The target was a bacterial thymidylate synthase, possibly a single domain of it.

Target sequence: MAAPNVSRALMITSVVVAAPDQVSADLAGEAVVLSLQTGKYYGLAQVAARIWELLKTPTRVAAIRDTIVQQFEVEPERCERDLLRFLHQLADQGLIEIRDGIDP

Starting nanobody, numbered sequentially rather than by an antibody scheme: QLQLVESGGGLVQAGGSLRLSCTASGRTGDAGWFRQGPGKEREFVASISGSGGKTYYADSVKGRFTISRDNAKNTLYLQMNSLKSEDTAVYYCAKLEIKILGNLGFFEIIPPVWGKGTRVTVSS

Predicted starting complex, target first:
């Protein structure tokens, strides 16, 4: 059976977006997300909540990295590694879609 | 076994207020309120840390609902103001468990113990 998400590797050039069928609540730089597909609830705090806000529209991972580096004044290479790890964790839970960088 | 009993539900006019209570047979730690409307999945409403120091709210209730607790009475409260017809649901109290999923503040909220629910109906 073909997978609906054709992206296999998450790379800095990838485009990512929050998966459909989720309900989220944002409060003071934190977020709670309900996945309607799995019925699971998730919490996102501080940096994770900011990244989640950016994921509400299709966004290049490189653009997320640049935003987080600017806003949190962190080393770009460290930020990139942590960001890619975090996005993998979201993908593992089915919370994001990973798209190739090809614009439709 | 920990038991959770909700009370305070009922019929209320749109724009009105209602306060729900959840009495626990013992300490809950982190706890929260969920609700389930007709034909829908149970959705998160609000949560509060065991100490009462941190609270979280769904966007749909932010500014209208307030969660609080009285740890001496093992009781959680949900003050619901400016009620709307879409707030009609069975409201459940739950003890929450937090499972860390990542290093940037990413975690799963696992409600391992549920109350039986209390019905809230908001008439227009």
């Amino acid at each position: 059976m073909a997978a609906p998400n054709v992206s296999r590797a998450l790379m800095i050039t990838s485009v990512v977006v929050a998966a459909p069928d989720q309900v989220s609540a944002d409060l003071a730089g934190e977020a709670v997300v309900l996945s309607l597909q799995t019925g699971k609830y998730y919490g996102l705090a501080q940096v994770a909540a900011r990244i989640w806000e950016l994921l509400k529209t299709p966004t290049r991972v490189a653009a997320i990295r640049d935003t987080i580096v600017q806003q949190f004044e962190v080393e770009p290479e460290r930020c990139e590694r942590d960001l890619l790890r975090f996005l993998h964790q979201l993908a593992d839970q089915g919370l994001i879609e990973i798209r190739d960088g090809i614009d439709p | 076994q920990l038991q959770l009993v909700e009370s305070g539900g009922g019929l209320v006019q749109a724009g009105g207020s209602l306060r729900l209570s959840c009495t626990a047979s013992g300490r809950t730690g982190d706890a929260g309120w969920f609700r389930q409307g007709p034909g829908k999945e149970r959705e998160f409403v609000a949560s509060i840390s065991g100490s009462g120091g941190k609270t979280y709210y769904a966007d749909s209730v932010k500014g209208r609902f307030t969660i609080s607790r009285d740890n001496a009475k093992n009781t959680l409260y949900l003050q619901m103001n400016s009620l709307k017809s879409e707030d009609t649901a069975v409201y459940y109290c739950a003890k929450l468990e937090i499972k860390i999923l990542g290093n940037l503040g990413f975690f799963e909220i696992i409600p391992p113990v549920w109350g039986k629910g209390t019905r809230v109906t908001v008439s227009s």

Every structure and every effect on binding described here came from computation, not from experiment.

## Variant 1: Y56→I

The edit under evaluation was Y56→I, and the result was predicted to bind more tightly than the starting design. Binder Y56 had rested against target E30 and hydrogen-bonded to it, whereas isoleucine only grazed target L27 and E30. A backbone hydrogen bond between binder F44 and target Y41 also disappeared. These losses did not explain the gain, but they suggested that the E30 bond was dispensable. This variant became the parent, the design on which further edits were made.

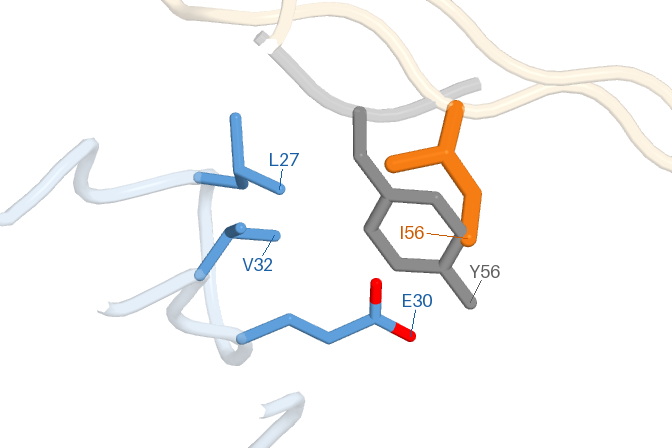
Y56→I, with the old side chain in gray, the new one in orange, and target L27, E30 and V32 in blue. Only one of the repeated predictions is pictured each time, with dashes for its possible hydrogen bonds; some don't hold up in repeat predictions, and the text doesn't count them.

## Variant 2: I56→Y/F107→H

Engineered into the parent, I56→Y/F107→H tightened predicted binding. The restored tyrosine only brushed target L27 and E30. Histidine kept the phenylalanine's packing and backbone pairing with target G43, and its polar ring added a hydrogen bond to that residue's backbone. Elsewhere, binder F44 met target L27 and binder D59 bonded to the backbone of target D26 and A28, while binder L104 and G105 lost their backbone bonds to target A48 and A45.

Both edits were carried forward. The new parent differed from the start only by F107→H, which pointed to the histidine as the useful change.

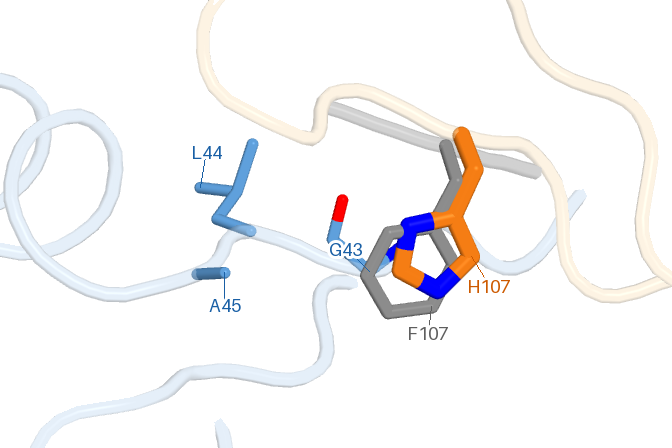
F107→H beside target G43, L44 and A45.

## Variant 3: N103→E/L104→D

With N103→E/L104→D installed, the nanobody was predicted to be a far inferior binder. In the parent, binder N103 lay against target R85 and F86 and made hydrogen bonds with target D82 and Q89, while binder L104 leaned on F86. The variant could not be placed reliably. Adjacent carboxylates may have been poorly suited to the aromatic F86 and acidic D82, though neither edit could be blamed alone.

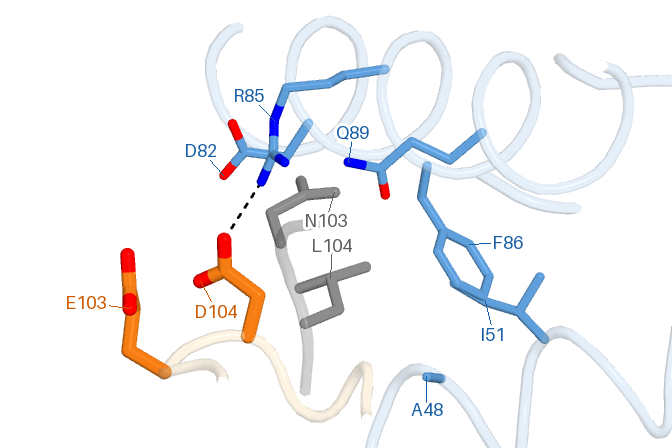
N103→E/L104→D with target A48, I51, D82, R85, F86 and Q89.

## Variant 4: N103→D/H107→F

Carrying N103→D/H107→F, the nanobody was predicted to bind worse than the parent. Binder D103 formed a salt bridge with target R85 but gave up the asparagine's hydrogen bonds to target D82 and Q89. Binder F107 kept its backbone pairing with target G43 but lacked the histidine's additional bond. The lost bonds apparently outweighed both the salt bridge and the contacts that binder L104 gained with target A48 and D82, although each edit's share was unclear.

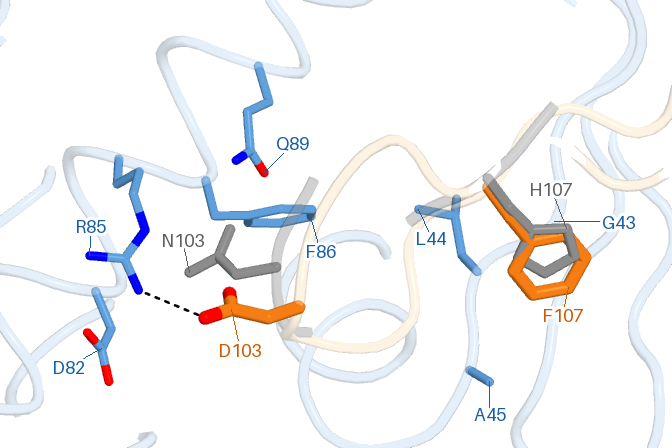
N103→D/H107→F with target G43, L44, A45, D82, R85, F86 and Q89.

## Variant 5: I109→V

Once I109→V was introduced, binding was expected to fall sharply relative to the parent. Binder I109 had paired its backbone with target Y41 and laid its side chain across target V32, Y41, Y42 and G43. No dependable pose emerged with valine. Since valine is only a methyl group shorter, this strand surface seemed to demand a close fit.

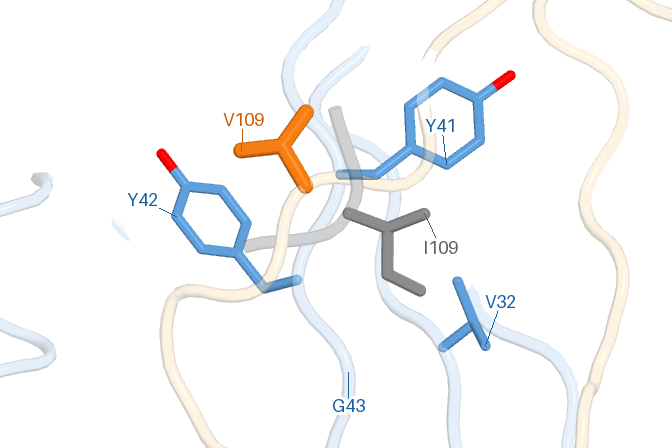
I109→V against target V32, Y41, Y42 and G43.

## Variant 6: G102→L

The edit examined was G102→L, and it gave a much looser predicted binder than the parent. Binder G102 had made only glancing contact with target Q89, and the leucine variant had no trustworthy placement. So faint a contact did not account for the loss. The loop may have needed glycine's small size or its freedom to adopt unusual backbone angles.

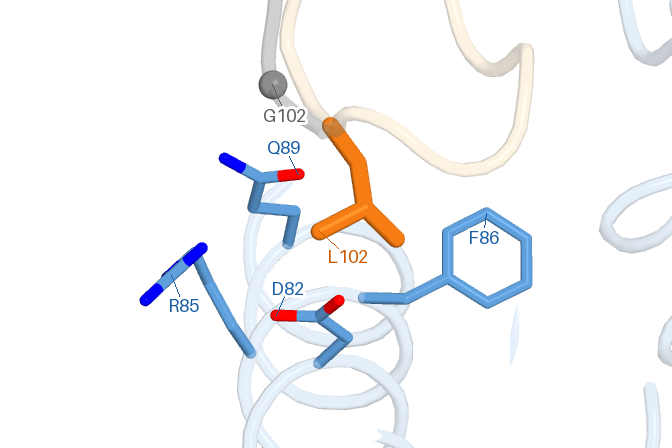
G102→L near target D82, R85, F86 and Q89.

## Variant 7: Y56→H/N103→H

Built into the parent, Y56→H/N103→H loosened modelled binding. Binder H56 packed against target E30 and hydrogen-bonded to it, where the tyrosine had hardly made contact. Binder H103 stayed on target R85 and kept the backbone bond to target Q89, but lost the asparagine's bond to D82 and its packing on F86. Binder D59 also lost its bond to target A28. The losses at 103 were a plausible cause, but the edits were not tested separately.

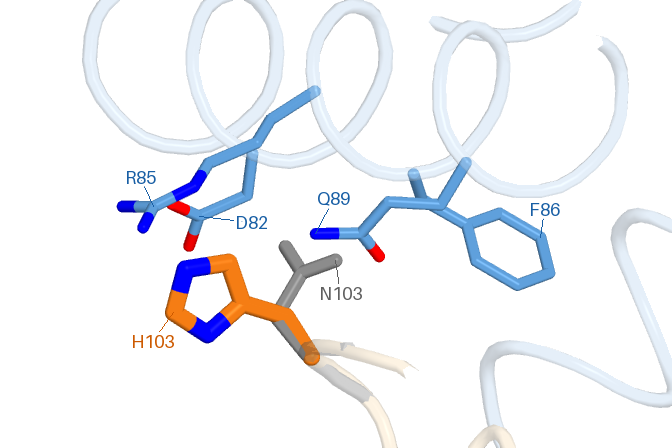
N103→H facing target D82, R85, F86 and Q89.

## Variant 8: G105→N

With G105→N in place, the design was computed to be an inferior binder. Binder G105 had skimmed target G43, L44 and A45, and asparagine made similarly light contact with G43 and A45. Binder D59 no longer sat close to the like charge of target D26, which should, if anything, have helped. The contacts thus left the decline unexplained, although a side chain here might have strained the loop.

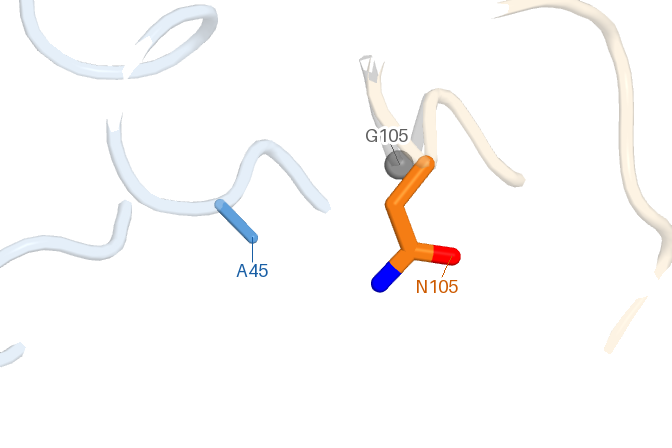
G105→N next to target A45.

## Variant 9: I109→F

Bearing I109→F, the nanobody was predicted to bind far worse than the parent. No reliable arrangement replaced the isoleucine's packing on target V32 and Y41 through G43. Phenylalanine is hydrophobic too, but its broad, rigid ring probably did not fit. Together with the valine result, this suggested that shape mattered at binder position 109 as well as nonpolar character.

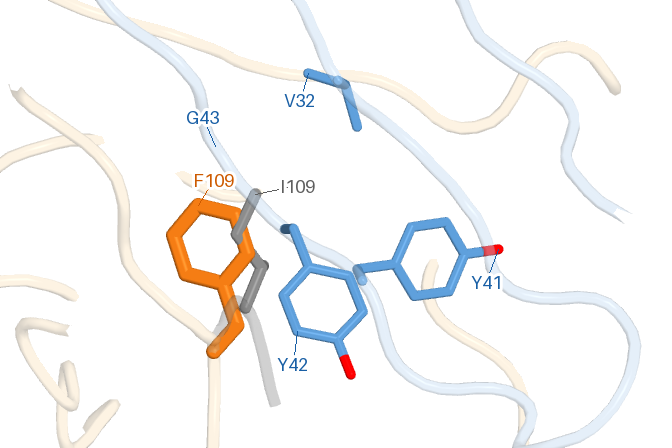
I109→F with target V32, Y41, Y42 and G43.

## Variant 10: I109→S

For the I109→S variant, binding was expected to drop far below the parent's, and its position on the target was uncertain. Serine could in principle have kept the backbone pairing with target Y41, but its short, polar side chain could not cover target V32 and the neighbouring tyrosines as isoleucine had. Backbone pairing alone was presumably not enough.

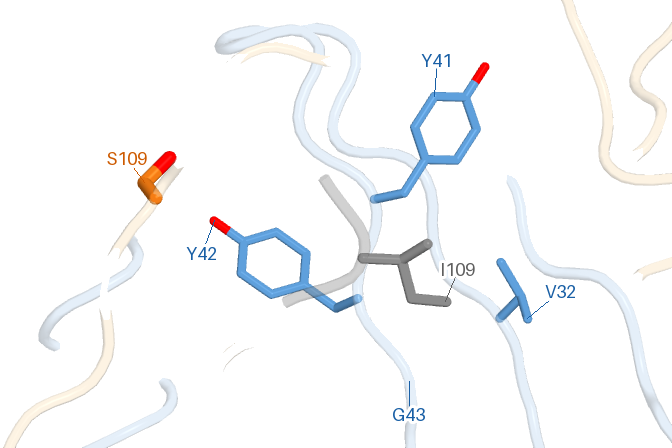
I109→S laid onto the parent's pose, with target V32, Y41, Y42 and G43.

## Variant 11: F106→S

Under evaluation here was F106→S, and the resulting nanobody was modelled as a much looser binder than the parent. Binder F106 had nestled between target Y42 and L44 on the strand side and F86, Q89, L90 and Q93 on the helix, also reaching target L95. The serine variant yielded no credible pose. Removing the ring likely left this largely hydrophobic pocket unfilled and the loop without an anchor.

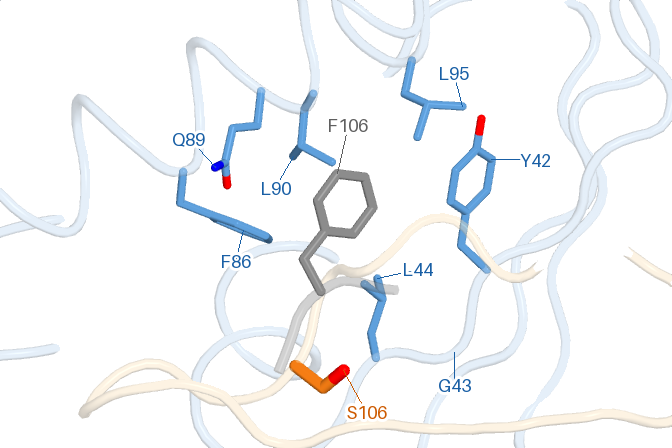
F106→S among target Y42, G43, L44, F86, Q89, L90 and L95.

## Variant 12: N103→S

Introduced into the parent, N103→S greatly weakened predicted binding. Serine merely brushed target F86 and Q89, losing the asparagine's hydrogen bonds to target D82 and Q89 and its packing along R85 and F86. This single edit showed that binder position 103 mattered in its own right. Serine can donate a hydrogen bond, but it was probably too short to reach the helix backbone as the amide had.

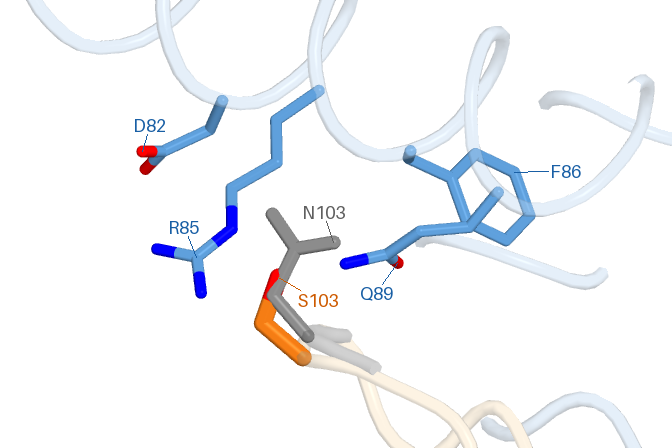
N103→S beside target D82, R85, F86 and Q89.

## Variant 13: P111→I

With P111→I installed, the nanobody was predicted to be a superior binder. Proline and isoleucine both rested on target Y41, and the only other difference was that binder I109 stopped packing on target G43. No new contact explained the gain. The branched side chain may have covered the tyrosine ring better, or removing proline may have relaxed the backbone. The edit was carried forward, giving a parent with both H107 and I111.

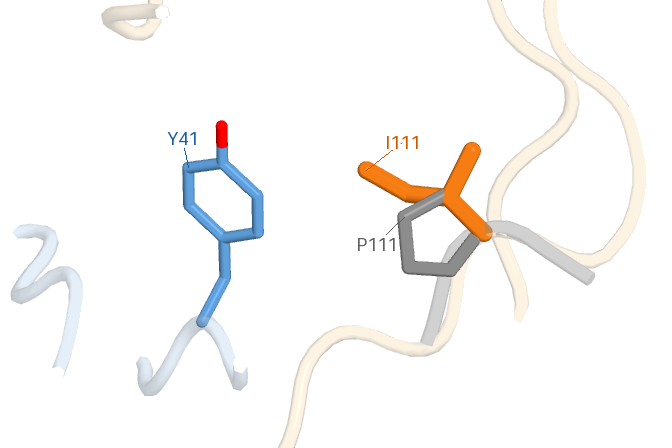
P111→I against target Y41.

## Variant 14: K54→S

Carrying K54→S, the design was predicted to bind about as well as the parent. Neither lysine nor serine at binder position 54 held a lasting contact with the target, so the lost length and positive charge presumably mattered little. The parent kept K54.

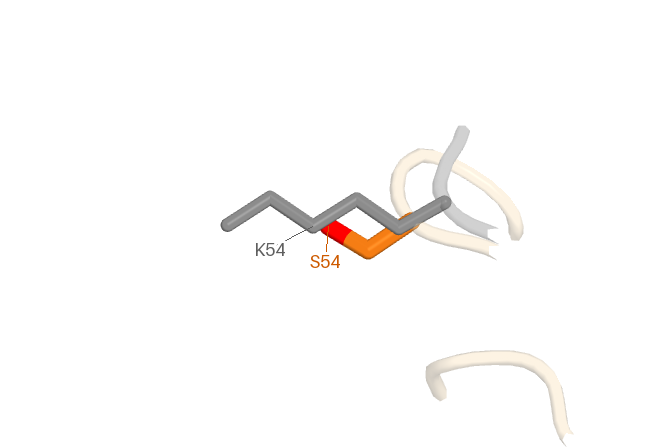
K54→S, with no target residue close enough to be drawn.

## Variant 15: I111→L

Once I111→L was made, binding was expected to decrease relative to the parent. Leucine sat against target Y41, as isoleucine had, so the contacts did not distinguish them. Because isoleucine outperformed both proline and its own isomer, branching next to the backbone may have suited the local conformation or the fit to the ring.

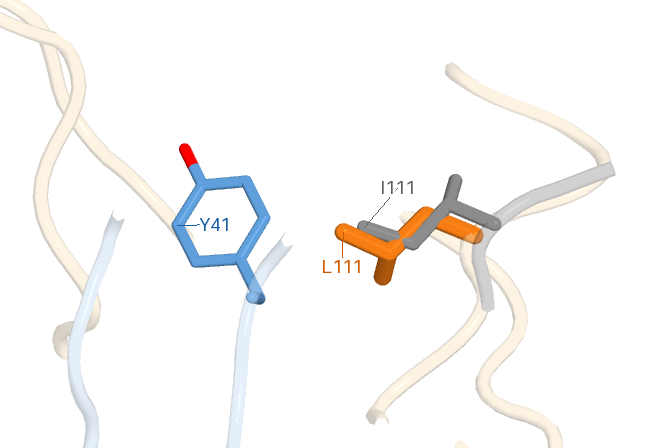
I111→L beside target Y41.

## Variant 16: L104→F

The edit assessed was L104→F, and the result was computed to be about as tight a binder as the parent. Binder L104 had packed only against target F86, while phenylalanine also reached target V47, A48, I51 and D82. Binder N103 gained a hydrogen bond to target Q89 as well. The wider footprint brought no clear benefit, perhaps because accommodating the ring offset the added packing. The edit was not kept.

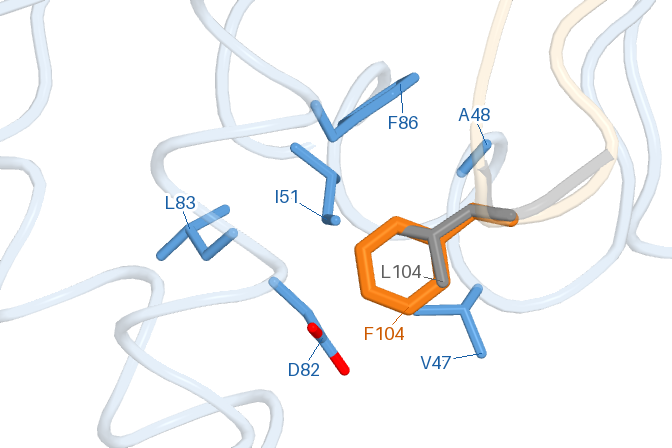
L104→F among target V47, A48, I51, D82, L83 and F86.

## Variant 17: F106→E

Engineered into the parent, F106→E loosened predicted binding. Of the pocket that the phenylalanine had filled, glutamate touched only target F86. Other contacts shifted too: binder Y56 and L104 engaged target E30 and V47, while binder F44, D59 and L101 lost contacts with target L27, A28 and Q93, respectively. A carboxylate was probably a poor match for the nonpolar pocket, though its longer carbon chain may explain why the penalty was milder than serine's on the earlier parent.

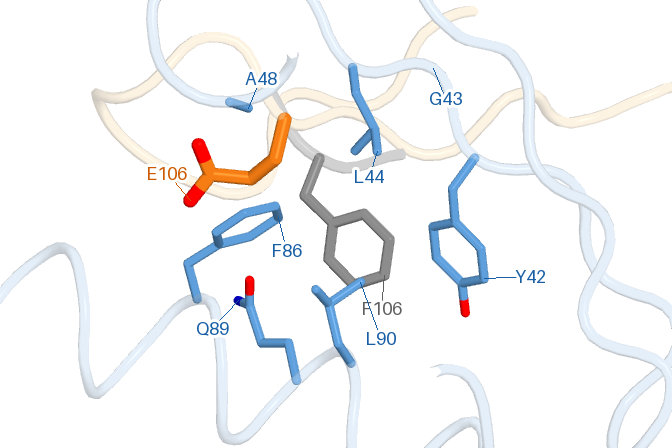
F106→E with target Y42, G43, L44, A48, F86, Q89 and L90.

## Variant 18: L101→H

With L101→H in place, the nanobody was modelled as an inferior binder. Histidine lay against target Y42 and Q93, just as leucine had, so no lost contact accounted for the decline. A flat, polar ring may have covered that patch less favorably than an aliphatic side chain.

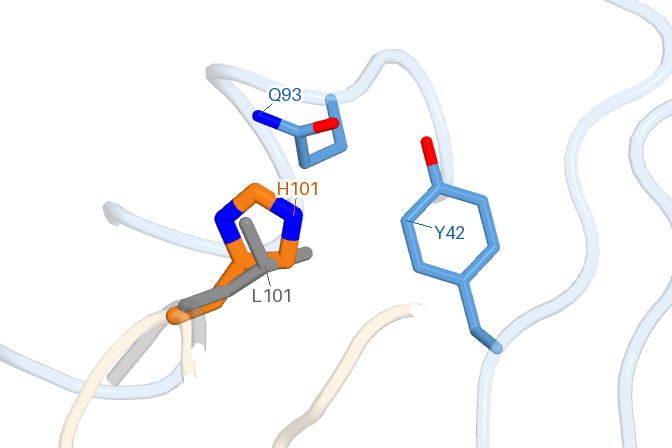
L101→H next to target Y42 and Q93.

## Variant 19: L104→D/F106→S

Bearing L104→D/F106→S, the design was predicted to bind far worse than the parent, and it could not be positioned with confidence. Both of the original binder side chains had pressed on target F86, and F106 had also filled the adjoining pocket. F106→S alone had caused a large loss on the earlier parent and may have sufficed here, so the aspartate's contribution remained unknown.

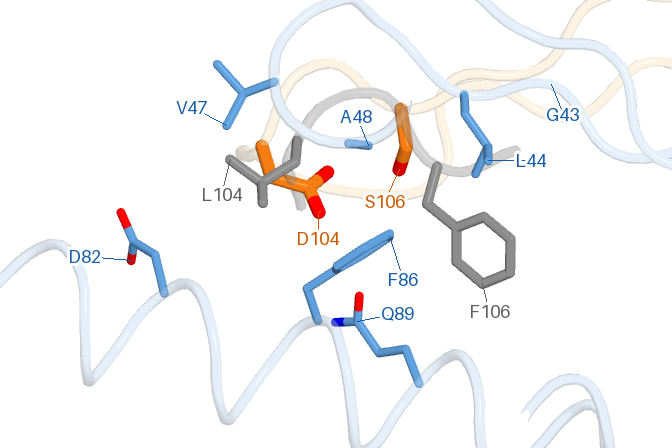
L104→D/F106→S laid onto the parent's pose, with target G43, L44, V47, A48, D82, F86 and Q89.

## The resulting design

The best design overall was variant 13, which differed from the start by F107→H/P111→I. It was predicted to bind far better than the starting nanobody, and its interface was modelled with confidence.

Final sequence: QLQLVESGGGLVQAGGSLRLSCTASGRTGDAGWFRQGPGKEREFVASISGSGGKTYYADSVKGRFTISRDNAKNTLYLQMNSLKSEDTAVYYCAKLEIKILGNLGFHEIIIPVWGKGTRVTVSS

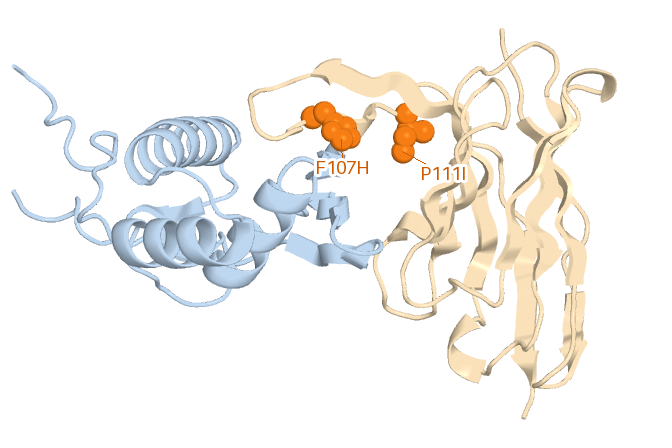
The whole final complex, with the target in pale blue, the binder in pale orange, and the side chains that differ from the start as orange spheres.

## What the predictions favored

The predictions favored a binder whose long loop paired with the target strand at Y41 to G43 and reached across to the helix around target F86. Three binder positions appeared to carry this interface. Position 106 did best with phenylalanine filling the pocket between strand and helix, rather than a small polar or acidic residue. Position 109 called for the shape of isoleucine, since valine, phenylalanine and serine all caused large predicted losses. Position 103 favored asparagine, whose neutral amide reached the backbone of target D82.

Around these, the preferred binder residues were histidine at 107, hydrogen-bonded to target G43, isoleucine at 111 on target Y41, and leucine at 101 on target Y42 and Q93. Binder G102 and G105 were best left without side chains. Binder position 104 accepted leucine or phenylalanine, and position 54 accepted lysine or serine.

The predictions argued against acidic residues at binder positions 103, 104 and 106, although only at 106 was such an edit tested alone. They also gave no reason to pursue extra contacts for their own sake: variants that added a hydrogen bond to target E30, a salt bridge to target R85 or broader packing near target V47 did not improve on their parents.